User: A lysine in a loop of my target, a CoA-binding domain-containing protein, meets both chains of this antibody Fv.

Target: MQDLINEFISQKRFAIVGATDDPQKYGNEIFKNLRSRGYEVYPVNPRLKELEGSKCYPTLSDIPVKVDVVDIVVPPTVAEEVVKEAKRLGLECIWLQPGAESEAIVSFCQENGMKVVYNVCVMMN

Starting antibody: VH: DVKLQESGGGLVQPGGSLKLSCAASGFTLKKDQMSWVRQTPEKRLEWVAYINGVGGESYYPDTVKGRFTISRDNAKNTLYLQMNSLKEDTAMYYCARVVFFKADDPSMDVWGAGTTVTVSS VL: DIQMTQSPSSLSASLGGKVTITCKASQDIYGYLAWYQHKPGKGPRLLIHYASTLQPGIPSRFSGSGSGRDYSFSISNLEPEDIATYYCLQQEYRETFGGGTKLEIK

Backbone model:
């Protein structure tokens, strides 16, 4: 797992699925943390047009560039659909924040050749 | 083990000020997300202040924004609520620790017993 | 804002019985719903988070279920200690509480 973590954090472009302007939510803190560390951050949230000066995208498909890492901070039922979308888009690096994972999601990623980091917080790495 | 204890409530006139304290024991307050929630005389629960863990940023609903200030003193392991320009703010005030369960699931797992603020003319 | 409609506002039940309380959200909250017990003179107590996950130390006669906008909370085998007011809380977006349900034992 640590080798994958090191590979992911060395990348440049992160999509944050579940980014939000609600400061009581972890997706807000993750967005701010990654942006402050110099990453190109692409927030994904169907309820928002903008997040702290950055354009917010309704879906992964709406992001105009190929991101390197998909960071997921939504419940497993939603995360399952997100990883299926990521596969369709050829996005191969999936980071599941603590509680976003399930055995089904992790197995889906592994069976489809997608790299998956789970049960660790991106902010602590 | 983990406890929160509010203090500093009392009777105050409209336009007055009051500072509530919330002493934490059994955990270190410094990096936890913390909230103030009040129960009105009508028994409604309302969030009134929130402070995040990492940056120490504070947030408020419009009803109290500009009048209330949440803060913490890490040396005393204590959370505060400064309340100014008091008006329709009579309530029992609780502090609570916010814990993130899986998948960005914030919940308030530890609450104090509350302190009463009464605003009367 | 997400409005939470909690029903009923009060109810009476017999010892050993079962009660069910509902909360309906004005939009999908994706299971981000908690249930709290509140007794006079004490702080609220977290019973259930994420719709159905029971907190450690909470008796299994408490349960929660639901998805989307519609959530239920039940207490079976009612005991005198269950006399309280119960609140749901959504924490999907800018948390809001339900109006509360006062439970009495007759």

How should I read the comparisons?

Reply: All structures and binding effects here are computed, and none is measured. That lysine is target K25. Antibody residues are marked heavy or light, and unmarked ones belong to the target. Numbering runs sequentially along each chain. Each mutant is built on and compared with the template, the best design so far.

User: Heavy F100 in CDR-H3 rests against K25 and Y26, while light Y30 in CDR-L1 grazes R47. Is heavy F100L with light Y30D likely to hurt binding?

Reply: Yes, it is predicted to hurt. The leucine keeps both partners and the aspartate brushes P75 and V78, while heavy Y59 loses its hydrogen bond to K32. Either mutation could be responsible.

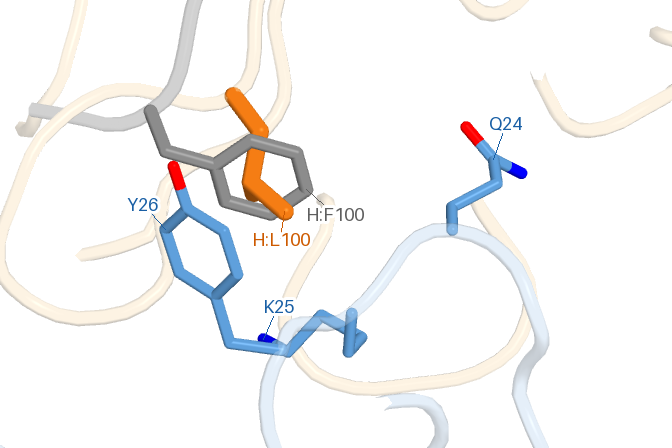
Heavy F100L near Q24, K25 and Y26, with the old side chain gray, the new one orange and target residues blue. These views use one predicted model apiece and draw its polar contacts as dashes; the description keeps to bonds found in a majority of the models.

User: Light Y32 in CDR-L1 lies against P75. Is binding increased, decreased or unchanged by light Y32D?

Reply: Sharply decreased, in the prediction. The mutant cannot be placed reliably on the target. Aromatic rings stack well on proline, and a small charged group is probably a poor substitute.

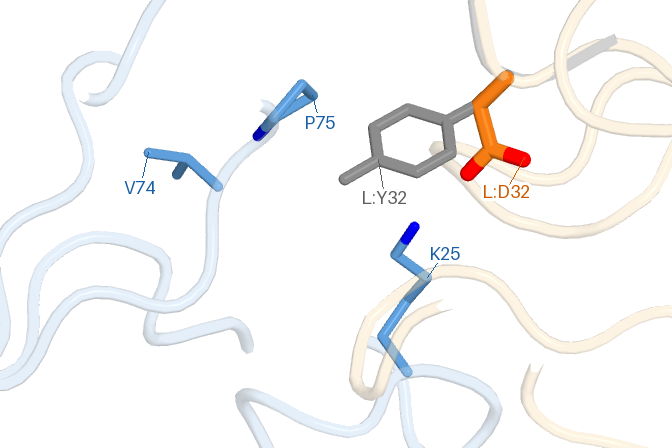
Light Y32D, overlaid on the template's pose, near target K25, V74 and P75.

User: Heavy D104 in CDR-H3 hydrogen-bonds with K25 and the backbone of Y26 and G27. Light Y93 in CDR-L3 bonds to D21 and touches D22. Which binds more tightly, the template or heavy D104E with light Y93F?

Reply: The template, by a wide predicted margin. No dependable binding arrangement emerges, so the effects of the longer acid and the missing hydroxyl remain unclear.

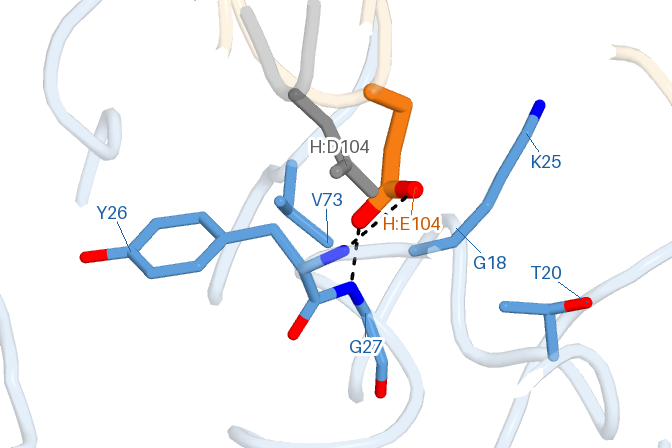
Heavy D104E near target K25, Y26, G27 and V73.

User: Light Y50 in CDR-L2 touches P75. Would you expect light Y50L to help, together with heavy F100W at the K25 and Y26 contact?

Reply: No, the pair is expected to hinder binding. The leucine still meets P75, but the tryptophan exchanges K25 for C121, and heavy D104 stops packing against Y26. The larger ring may shift the loop, though neither mutation is isolated.

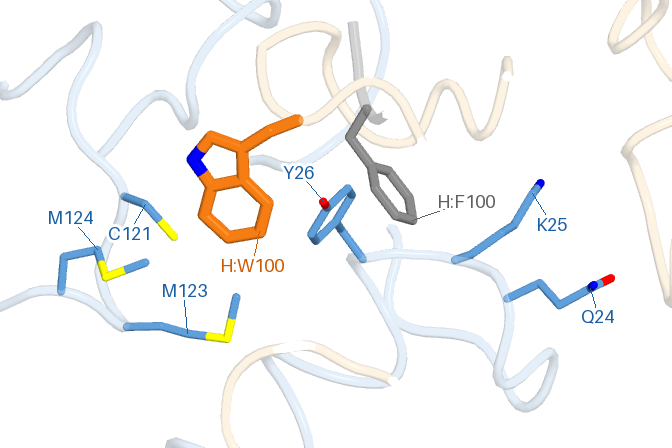
Heavy F100W near target K25, Y26 and C121.

User: Light E92 in CDR-L3 forms a salt bridge with R47, which light D28 in CDR-L1 only skims. Is light D28S with light E92K likely to hurt?

Reply: Yes, predicted binding suffers badly, and the complex has no reliable structure. Placing a positive charge beside R47 is a plausible cause, but losing the aspartate may contribute.

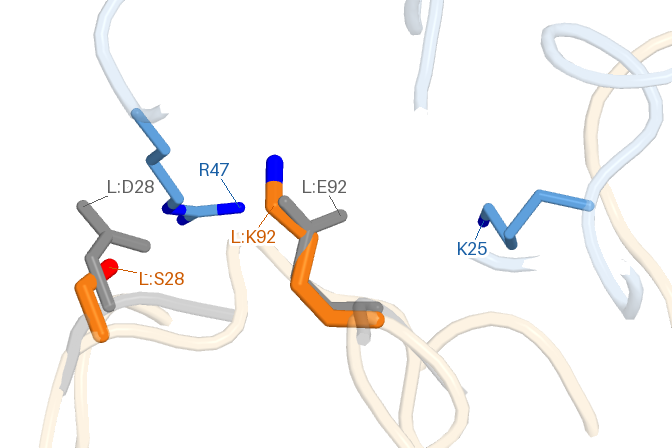
Light E92K and light D28S, overlaid on the template's pose, near target K25 and R47.

User: How would you classify light Y30F, at the tyrosine that grazes R47?

Reply: Predicted binding is essentially unchanged, so the template stays. The phenylalanine has no lasting target contact, suggesting that the hydroxyl adds little.

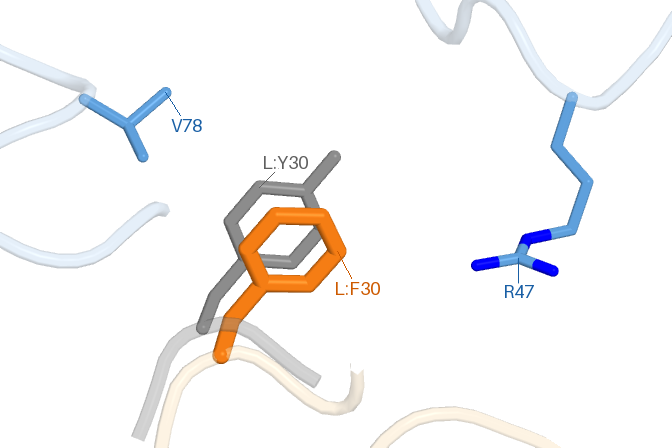
Light Y30F near target R47 and V78.

User: Heavy D104F replaces the aspartate bonded to K25, Y26 and G27. Does the mutant or the template bind more tightly?

Reply: The template is predicted to bind far more tightly. The ring lies against V74, P75, G99 and A100 instead, and heavy P106 loses touch with K25. A bulky side chain unable to hydrogen-bond probably cannot use the polar niche.

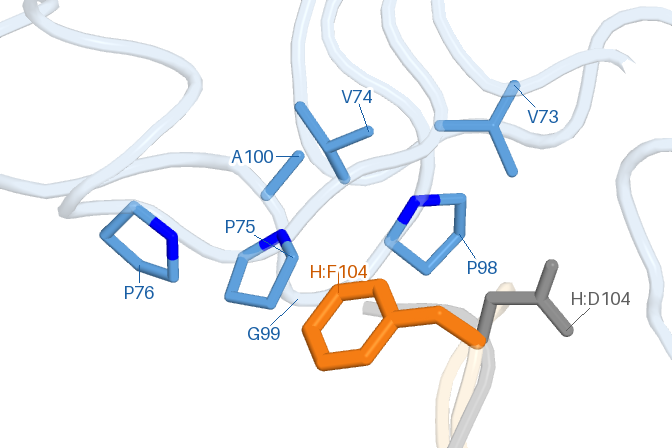
Heavy D104F near target V74, P75, G99 and A100.

User: Heavy K102 in CDR-H3 just reaches G99. Would heavy K102Y help the antibody engage?

Reply: Yes, the predicted gain is large, and this mutant becomes the template. The tyrosine settles against P75 and P76, whose rings likely suit an aromatic face better than a flexible, charged chain. In CDR-H2, heavy G53 also gains a backbone hydrogen bond to E29, and heavy V54 meets M123.

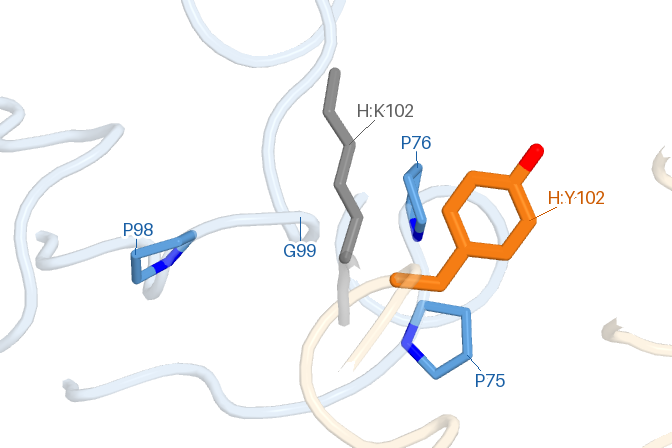
Heavy K102Y near target P75, P76, P98 and G99.

User: In CDR-L3, light E92 pairs with R47, and light E95 touches Q24 and makes a backbone hydrogen bond to it. Is light E92D with light E95L likely to hurt?

Reply: No, it is predicted to help, and both mutations join the template. The aspartate keeps the salt bridge and the leucine rests on Q24 without the backbone bond. Heavy Q33 loses its bond to E29 and heavy D104 its packing with V73, so the contacts do not explain the gain.

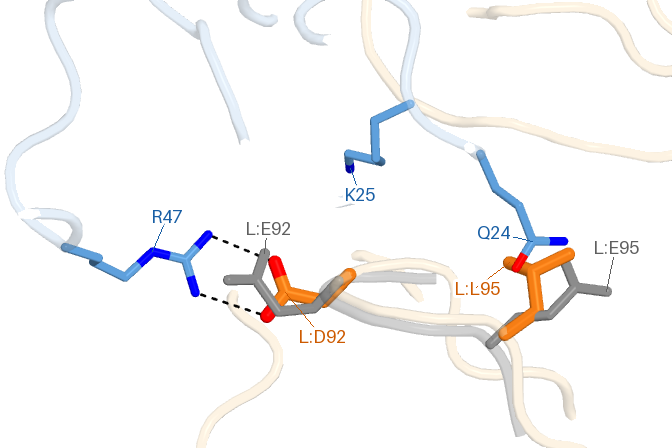
Light E92D and light E95L near target Q24, K25 and R47.

User: Light Q91 in CDR-L3 bonds to K25 through its backbone. Does light Q91S increase binding, decrease it or leave it unchanged?

Reply: Computed binding is about the same, and the mutation is not kept. Serine makes the same bond, which presumably depends little on the side chain.

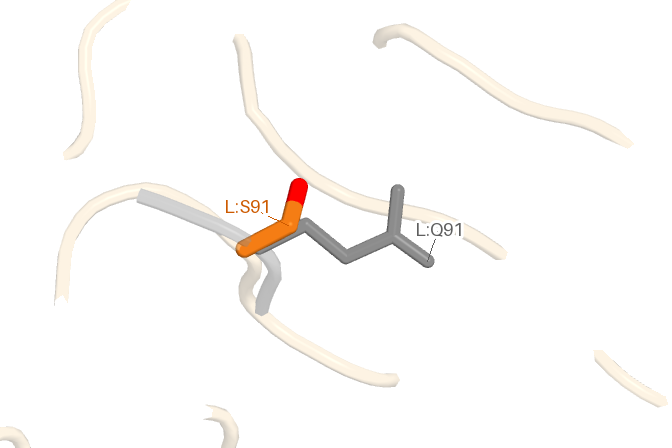
Light Q91S, with no target residue close enough to be drawn.

User: Heavy K31 in CDR-H1 leans on M124. Which binds more tightly, heavy K31R or the template?

Reply: Neither; they look equivalent in the prediction, so lysine stays. Arginine also meets M124, probably because both offer a long aliphatic stem.

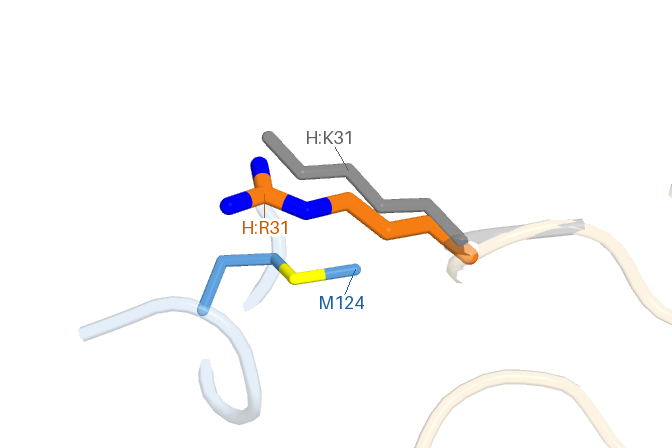
Heavy K31R beside target M124.

User: Heavy D104 now touches K25 and bonds to it through the backbone. Would you expect heavy D104N to help?

Reply: No, modelled engagement seems unaffected, and aspartate stays. Asparagine keeps K25 and adds hydrogen bonds to the backbone of G18, Y26, G27 and V73, without clear benefit. A negative charge appears unnecessary here.

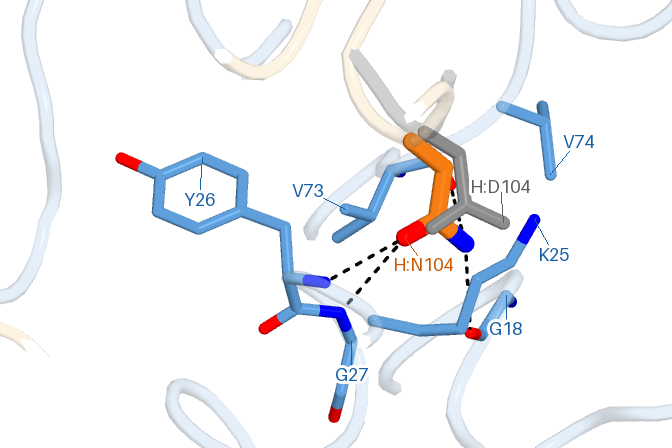
Heavy D104N near target G18, K25, Y26, G27 and V73.

User: Heavy Y59 in CDR-H2 covers P23 and hydrogen-bonds to K32. Is heavy Y59V likely to hurt, combined with heavy D104E at the K25 contact?

Reply: No, the predicted interaction stays about the same, as does the template. The valine hardly reaches P23, while the glutamate bonds with K25, Y26 and G27. Glutamate can therefore fit in this background. That casts suspicion on light Y93F in the earlier pair, although the template has since changed.

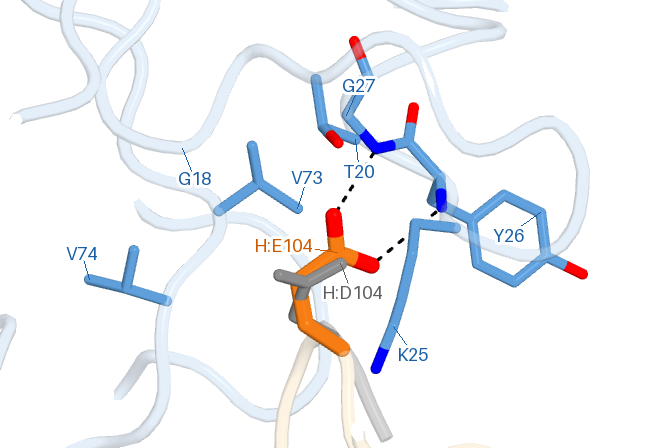
Heavy D104E near target K25, Y26, G27 and V74.

User: Light Y93 bonds to D21 and lies across D21 and D22. How would you classify light Y93K?

Reply: Predicted binding is decreased. Lysine only skims the two aspartates, so opposite charge apparently cannot replace the tyrosine's packing and hydrogen bond.

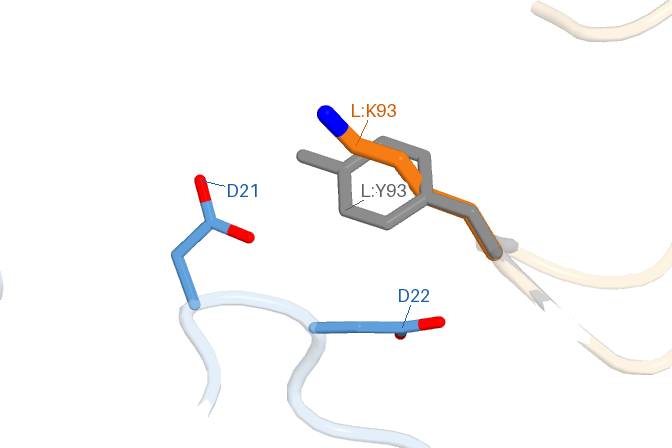
Light Y93K near target D21 and D22.

User: Heavy F100A removes the ring resting on K25 and Y26. Which binds more tightly, mutant or template?

Reply: The template, by a large computed margin. Alanine retains Y26 but loses K25. This single mutation suggests that the ring's bulk matters, consistent with the earlier setbacks involving leucine and tryptophan if shape matters too.

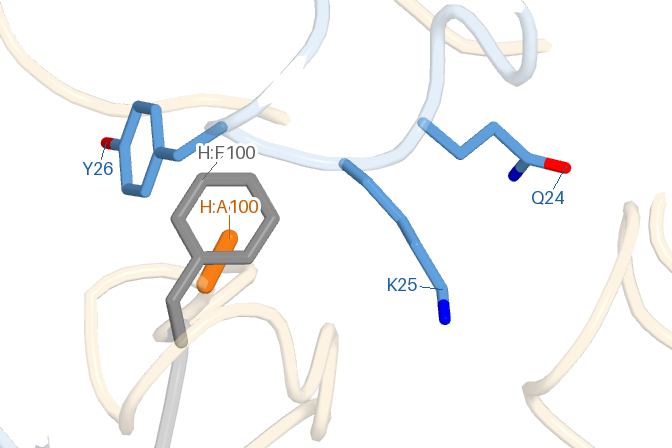
Heavy F100A near target Q24, K25 and Y26.

User: Heavy G55 in CDR-H2 makes a backbone hydrogen bond to E29. Would heavy G55L help?

Reply: Yes, it is predicted to help, and it enters the template. Leucine preserves the bond and lies along helical E29, K32 and N33, likely covering surface that glycine leaves open.

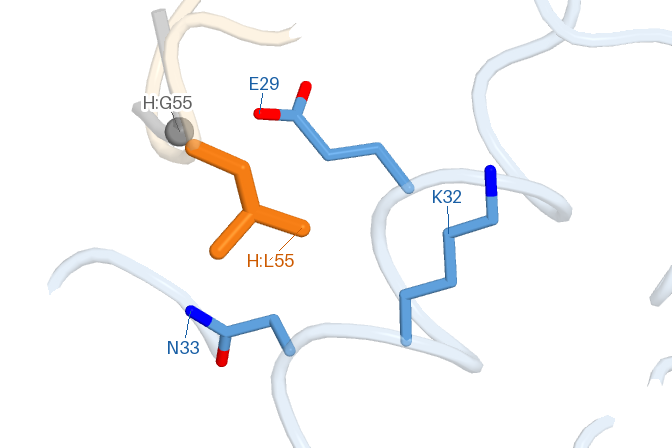
Heavy G55L near target E29, K32 and N33.

User: Which design is best overall, and what does this target want?

Reply: The best carries heavy G55L, heavy K102Y, light E92D and light E95L, and is predicted to bind far better than the starting antibody.

Final design: VH: DVKLQESGGGLVQPGGSLKLSCAASGFTLKKDQMSWVRQTPEKRLEWVAYINGVLGESYYPDTVKGRFTISRDNAKNTLYLQMNSLKEDTAMYYCARVVFFYADDPSMDVWGAGTTVTVSS VL: DIQMTQSPSSLSASLGGKVTITCKASQDIYGYLAWYQHKPGKGPRLLIHYASTLQPGIPSRFSGSGSGRDYSFSISNLEPEDIATYYCLQQDYRLTFGGGTKLEIK

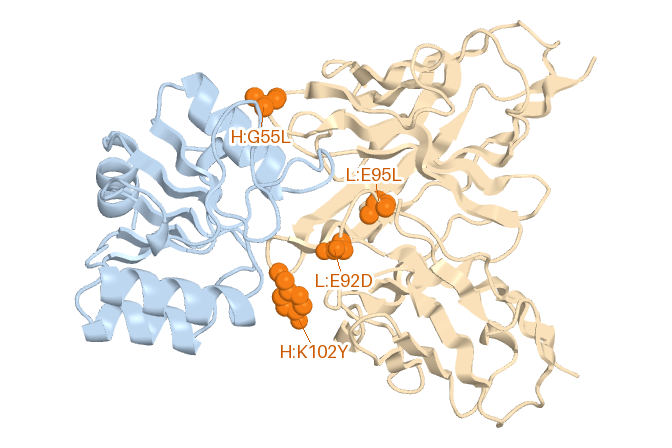
The final complex, with the target pale blue, the antibody pale orange and side chains that differ from the start as orange spheres.

The predictions favor aromatic rings at heavy 102 and light 32 against the patch around P75, phenylalanine at heavy 100 against K25 and Y26, and tyrosine at light 93 over D21 and D22. They also favor leucine at heavy 55 along the helix and, on evidence from paired mutations, an acid at light 92 facing R47 with leucine at light 95 on Q24. Heavy 104 suits a polar side chain beside K25: aspartate, asparagine or, in one background, glutamate.

Light 30, light 91 and heavy 31 tolerate the modest changes tried. The predictions argue against a bulky hydrophobe at heavy 104, alanine at heavy 100, swapping the rings at light 32 or light 93 for charges, and probably a positive charge opposite R47.